Side-chain swaps in a nanobody against a Psychrobacter RelE/ParE family toxin

A helical glutamate, approached by serine and arginine side chains from the nanobody's CDR2, marks the site on this target, a type II toxin-antitoxin system RelE/ParE family toxin from an unclassified Psychrobacter. All structures and binding effects described here are computed, and however plausible, none has been measured. Residues are numbered sequentially along each chain, not by an antibody scheme.

Target sequence: MSFRLLISEQAEQDMIELAHWYESQQVGLGNRFIDELENTFKIIQNTPQIYVVVYRDVRRGLLRKFPVMVLYLIDNHTIQVIAIMHASRNPLRWQDRVDV

Starting nanobody (VHH): QVQLVESGGGLVQAGGSLRLSCAASGYTKSRLGMGWFRQAPGKEREGVAAMSSYSGRTLYADSVKGRFTISRDKGKNTVYLQMDSLKPEDTATYYCAAGLFGLDDDKYYQWGQGTQVTVSS

The predicted pose of the binder on its target:
């Protein structure tokens, strides 16, 4: 197993809201969204630095078939997923999750 | 195709315990959450307990807090509901569900067929 992947409570809520929204658009689409999200998590776990840094140490991964980004940090063999949002979202919607 | 099969229901006296099991078969990809629901005759189905696949967070209905515990085998597609201090009002058909995370049934899109729990006075 590569890096350990952890999902914050806020990112977990993001996942639930997006999956619910996609399922409301088309039966089965929520499941397909979850499948692609998990594929992206595997890519990040296998090659954590594959995606570019976009704010401080936060990296921005993109799902292949959905207009959704995964925002994460790398810390000591652990990947911390902090946000999961549509890729066109204003960066202010998630940057405060990393500001102290 | 995922199938959910509940087991462990039965007749028990008030104050007793039961452990329900829900086995998922045929699908290897994880879901965001699993939950237990129950429905008594003439009543609406209600959420009882849920567990997140990623964080391990649990949610419980107020009526079962402290008495029921949801758990899962690591590496297996089986979720459990440990029910202690059972009351006659816990009598219902209990359903396992898979989907998102929460106590609302619209968060779930795969359902088991149910197992009966009857608690006698």

The glutamate is the target's E12. At the start it accepts hydrogen bonds from the binder's S52 and S55 and forms a salt bridge with R57. Also in CDR2, Y54 lies against the target's I7, M15, E38 and F41. From CDR1, L32 meets the target's M15, I16 and I34, while from CDR3, L100, F101 and K107 gather around the target's I16. Every swap is made in the binder, on the best design so far.

With S30N+K107Y, the first round, the binder is predicted to bind the target more tightly. In CDR1, position 30 trades a hydrogen bond to the target's E38 for one to the target's N31. In CDR3, the lysine at 107 reaches only the target's I16, whereas tyrosine also covers H20, plausibly because a broad ring suits this aliphatic and aromatic surface. The binder's Y54 loses contact with the target's I7. The swaps cannot be credited separately, and both are carried forward.

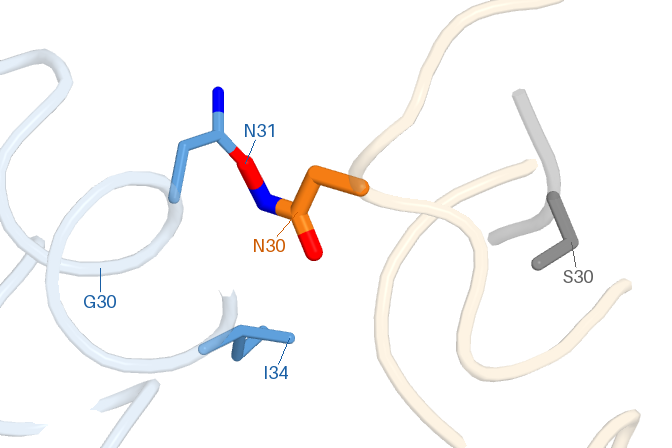
S30N near the target's G30, N31 and I34, with the old side chain gray, the new one orange and target residues blue. In every panel, a dashed line is a polar contact in that particular model; the text goes by what most predictions agree on, which may be fewer bonds.

As a variant of the best design so far, K29H+F101I is a weaker predicted binder. Position 29 in CDR1 goes from grazing the target's D35 to grazing E38. Isoleucine at 101 still rests on the target's I16 and adds a backbone hydrogen bond to H20. These contacts do not explain the decline, and the pair is dropped.

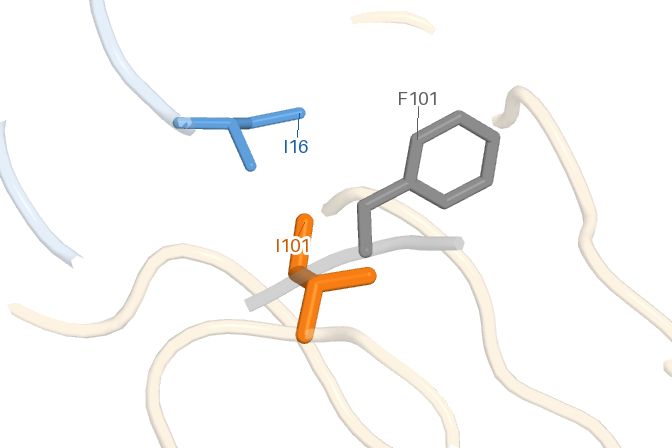
F101I beside the target's I16.

In terms of predicted binding, N30T is neither a gain nor a loss. Asparagine hydrogen-bonds to the target's N31 and lies against it, while threonine only brushes it. That bond therefore seems to be worth little, as is common where water competes for polar groups. The binder keeps N30.

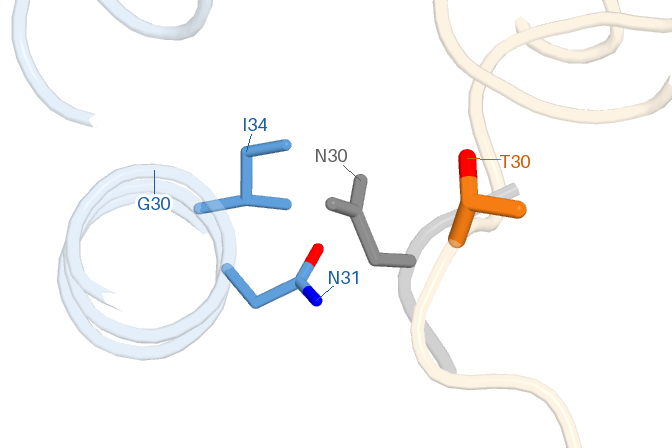
N30T with the target's G30, N31 and I34.

With S55T+F101N+Y107F, the modelled binder holds the target less tightly. Threonine at 55 preserves the hydrogen bond to the target's E12, and phenylalanine at 107 still covers I16 and H20. Asparagine at 101 stays against the target's I16, but a polar amide is a poor partner for isoleucine. That mismatch is a possible cause, though it is not isolated, and none of the swaps is kept.

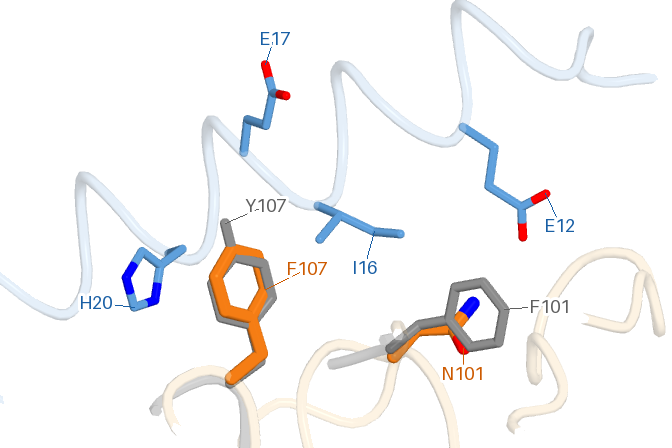
Y107F and F101N with the target's E12, I16, E17 and H20.

The variant S52K+S55Y+D106K is expected to be a far weaker binder than the best design so far. It cannot be placed reliably on the target, so its contacts are unknown. Both serines had been hydrogen-bonding to the target's E12, while D106 in CDR3 only skimmed H20. Lysine complements glutamate in charge but may be too long for the space that serine fills at 52. The set is discarded.

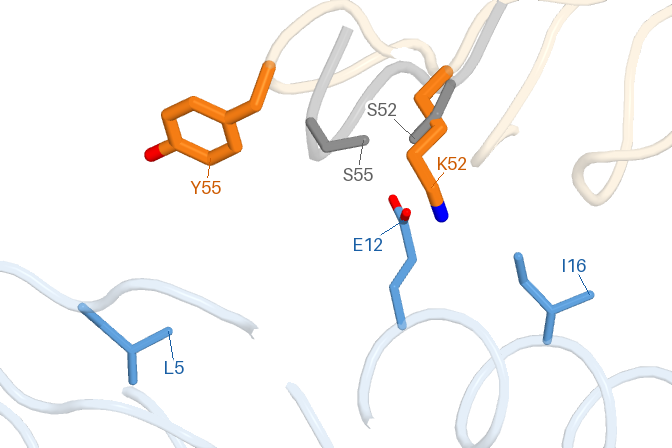
S55Y and S52K overlaid on the earlier design's pose, with the target's L5, E12 and I16.

For predicted binding, N30D+Y54P+Y107D is a large step backward, and again no trustworthy complex emerges. The swaps remove the tyrosine that meets the target's M15 and E38, the tyrosine over I16 and H20, and the amide bonded to N31. Adding carboxylates near an already acidic surface could compound these losses, and proline may distort CDR2. The best design so far stands.

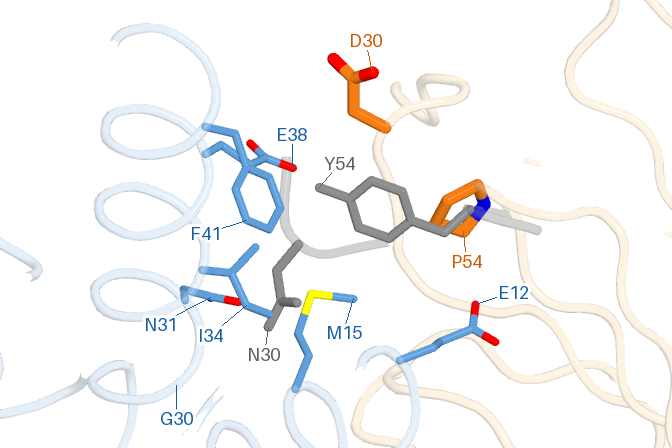
Y54P and N30D overlaid on the earlier design's pose, with the target's E12, M15, N31, I34, E38 and F41.

With Y54D alone, the binder is predicted to bind far less tightly, and its position on the target becomes uncertain. Tyrosine lies against the target's M15 and hydrogen-bonds to E38. Aspartate would replace that ring with a short, negative group near the target's E12 and E38, so lost nonpolar contact and charge repulsion are both likely costs. Y54 stays.

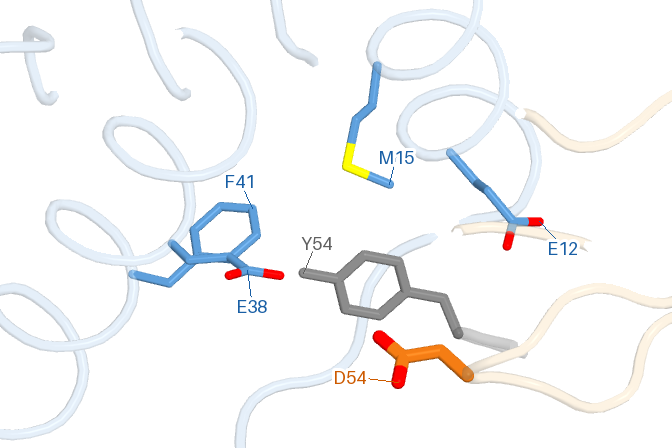
Y54D overlaid on the earlier design's pose, with the target's E12, M15, E38 and F41.

As a variant of the best design so far, G102T is computed to be a stronger binder. Glycine at this CDR3 position has no consistent target contact, and threonine just reaches the target's H20. The larger changes lie elsewhere. The binder's R31 gains a hydrogen bond to the target's N31, and Y54 regains the target's I7 and forms a backbone hydrogen bond with E12, while R57 gives up its salt bridges to the target's E9 and E12. Threonine may restrain a flexible loop and so reseat the binder. It is carried forward.

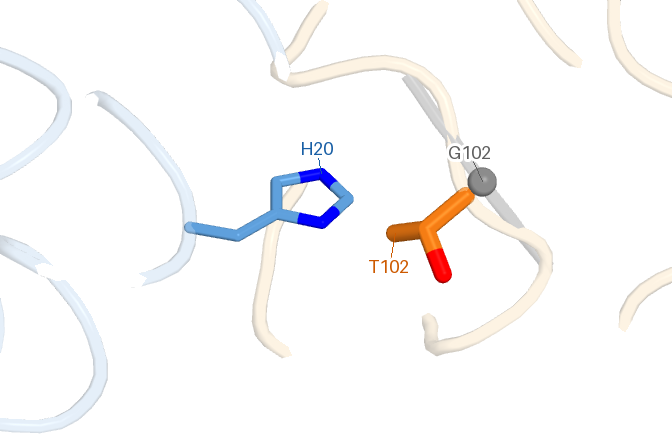
G102T beside the target's H20.

In terms of binding, R31S+L32M+F101I is a large predicted setback, with no dependable placement. Before the swaps, the binder's R31 hydrogen-bonds to the target's N31 and forms a salt bridge with D35, L32 sits among the target's M15, I16 and I34, and F101 leans on I16. Serine cannot supply that salt bridge, and both nonpolar contacts are reshaped at once, so the cause cannot be assigned. All are rejected.

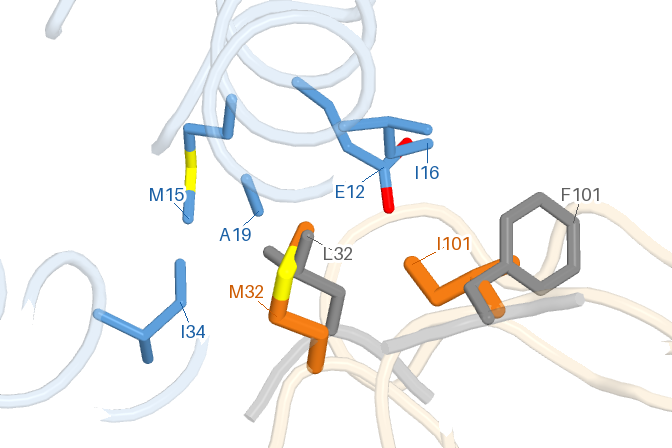
L32M and F101I with the target's E12, M15, I16, A19 and I34.

With Y109G, the binder appears in the model to bind less tightly. This CDR3 tyrosine rests against the target's E23 and N31 and hydrogen-bonds to E23, while glycine makes no lasting contact. The hydrogen bonds from the binder's R31 to the target's N31 and from Y54 to the target's E12 also vanish, suggesting that a side chain at 109 helps steady the wider interface. Y109 is retained.

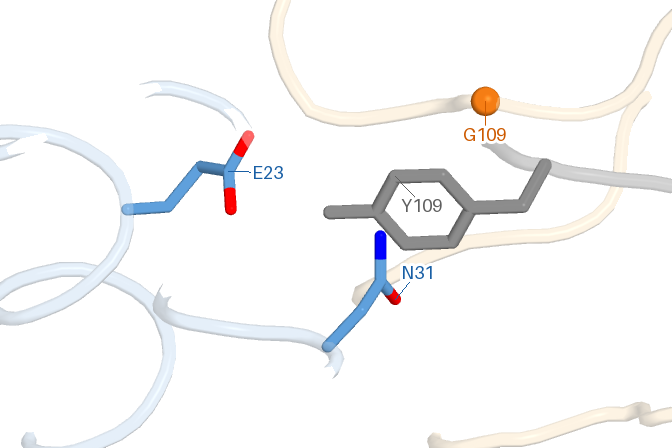
Y109G with the target's E23 and N31.

The variant S53T+D105P+D106S is a stronger predicted binder than the best design so far. In CDR2, serine at 53 has only slight contact with the target's E12, whereas the threonine forms a backbone hydrogen bond with it. Positions 105 and 106 in CDR3 have no persistent target contact before or after. Proline may stiffen the loop, and removing the aspartates may ease repulsion from the acidic site, but the contributions are not separated. All three swaps are carried forward.

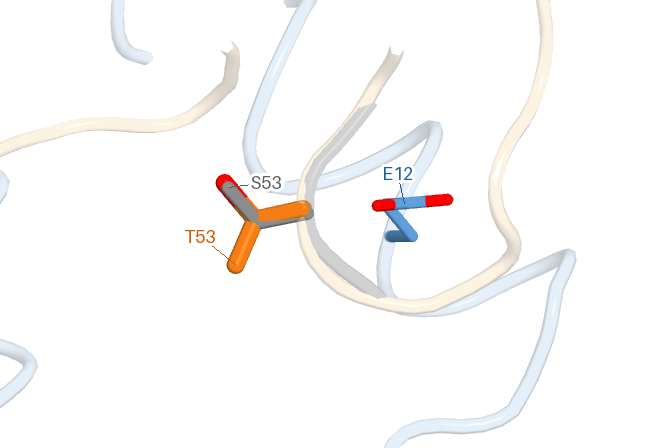
S53T beside the target's E12.

For predicted binding, L32M+S55Y+Y109H is about level with the best design so far. Methionine at 32 meets the same target residues as leucine, M15, I16 and I34. Tyrosine at 55 spreads over the target's I7, S8, E9 and E12, hydrogen-bonding to the backbone of I7 and E9. Histidine at 109 keeps the target's N31 but loses the bond to E23, and the binder's R57 trades a hydrogen bond to the target's Q13 for a salt bridge with E12. Gains and losses may cancel. The set is not adopted, but it suggests that L32M and S55Y need not be what upset the earlier variants containing them.

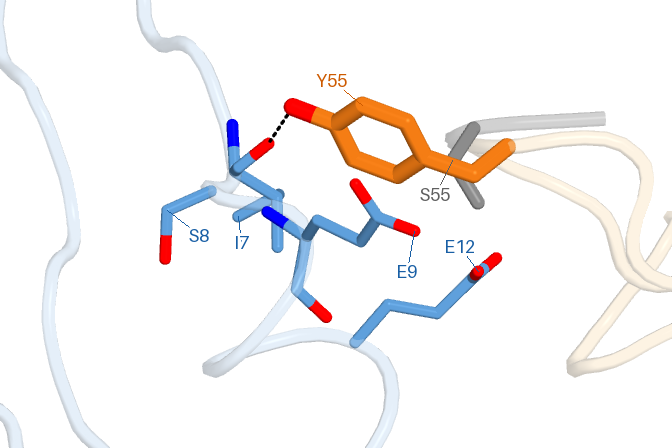
S55Y with the target's I7, S8, E9 and E12.

With N30S+Y54L+F101G, the binder is expected to bind far less tightly. Position 30 goes from no regular contact to a light touch on the target's N31. Leucine at 54 keeps the target's I7 and M15 but loses E12, as do the backbone hydrogen bonds of the binder's T53 and S55, although R57 regains its salt bridge there. Glycine at 101 gives up the target's I16 and H20. Shrinking both aromatic residues probably loosens CDR2 and CDR3 together, and the swaps are dropped.

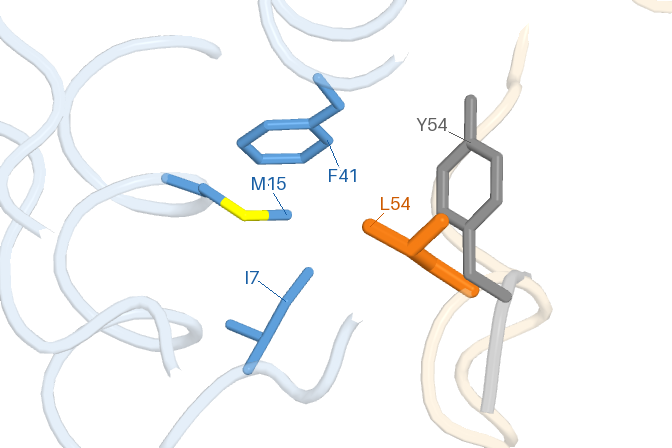
Y54L with the target's I7, M15 and F41.

As a variant of the best design so far, S52N+R57Q+F101L is a far weaker predicted binder, with no credible docked arrangement. The binder's S52 had been bonded to the target's E12, R57 to Q13 and the backbone of E9, and F101 had rested on I16. A bulkier residue at 52, a lost positive charge and a lost ring could each contribute. None is kept.

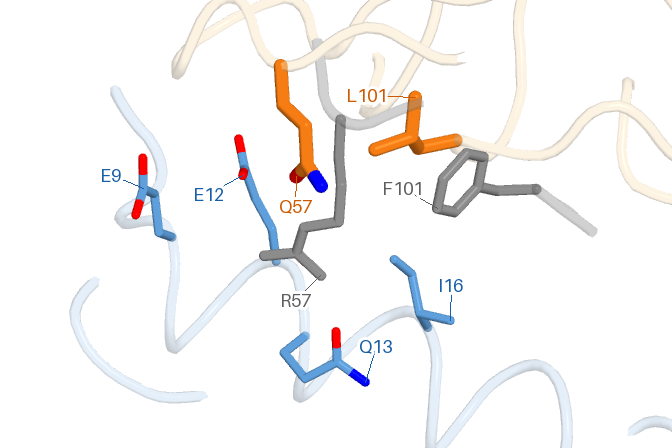
R57Q and F101L with the target's E9, E12, Q13 and I16.

In terms of computed binding, N30S makes no appreciable difference. Neither asparagine nor serine holds a target contact in this design, in keeping with the tolerance seen for threonine. This also points to positions 54 and 101 as the source of the loss with N30S+Y54L+F101G. N30 remains.

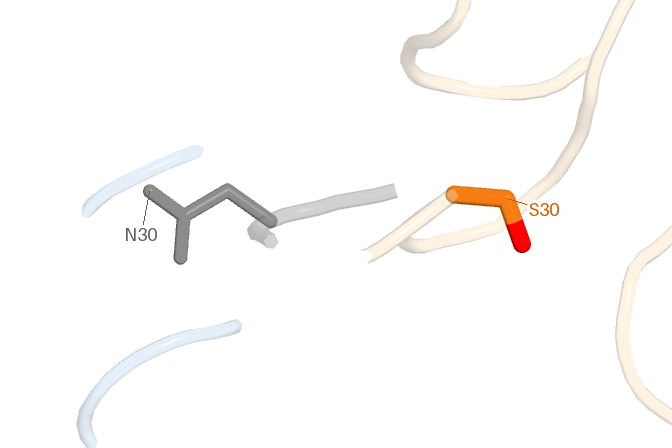
N30S, with no target residue close enough to be drawn.

With Y54S+T102A+Y109L, the binder is predicted to bind far less tightly and cannot be positioned with any assurance. Serine is too small to replace the ring against the target's I7, E12 and M15. Alanine shortens a side chain that only grazes the target's H20, and leucine cannot reproduce tyrosine's hydrogen bond to E23. Position 54 is a likely contributor, given the Y54D result, and the set is discarded.

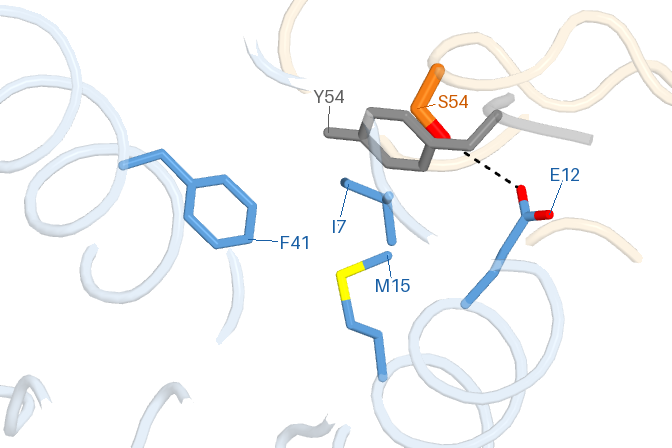
Y54S with the target's I7, E12, M15 and F41.

The variant Y107R is a far weaker binder in the model than the best design so far. Tyrosine lies across the target's H20 and E23. Arginine hydrogen-bonds to H20 but loses E23, despite their opposite charges. In CDR2, the binder's T53 and Y54 lose their backbone hydrogen bonds with the target's E12, and Y54 picks up E38. The ring at 107 thus seems to help set how the whole binder sits, and it is kept.

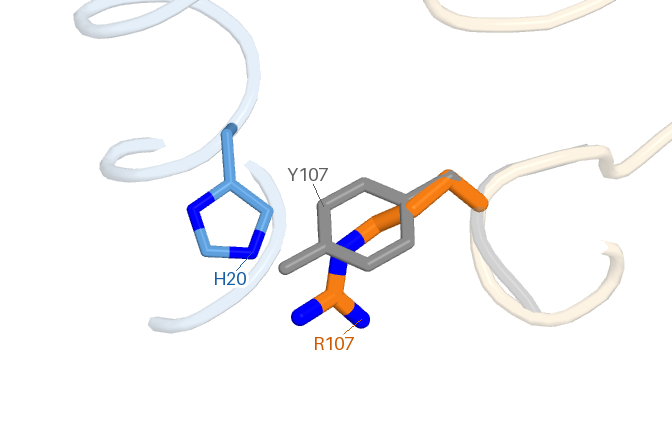
Y107R beside the target's H20.

The best design overall carries S30N+S53T+G102T+D105P+D106S+K107Y. It is predicted to bind far better than the starting nanobody, although its modelled interface is only moderately certain.

Final sequence: QVQLVESGGGLVQAGGSLRLSCAASGYTKNRLGMGWFRQAPGKEREGVAAMSTYSGRTLYADSVKGRFTISRDKGKNTVYLQMDSLKPEDTATYYCAAGLFTLDPSYYYQWGQGTQVTVSS

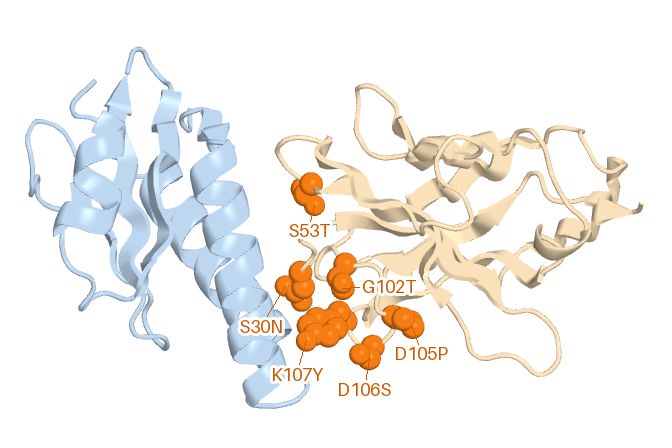
The whole final complex, with the target pale blue, the binder pale orange and side chains that differ from the start as orange spheres.

The predictions favor a binder that surrounds the target's E12 with CDR2 hydrogen bonds, from the side chains of S52 and S55 and through backbone contacts at 53 to 55. R57 reaches the target's E9 and Q13, and its salt bridges appear dispensable. The neighboring nonpolar surface calls for tyrosine at binder position 54 against the target's I7 and M15, leucine or perhaps methionine at 32 against M15, I16 and I34, and phenylalanine at 101 against I16. Every variant lacking F101 fares worse, though each has other swaps too. The binder's L100, never varied, covers the target's A19, E23 and G30.

Around the target's H20, E23 and N31, the predictions favor tyrosine at binder position 107, a sizeable side chain such as tyrosine at 109, and threonine over glycine at 102. Position 30 accepts several small polar residues. The changes to avoid are an acid at 54, arginine at 107 and glycine at 109 and, on the less direct evidence of combined swaps, larger residues at 52 and loss of the ring at 54 or 101.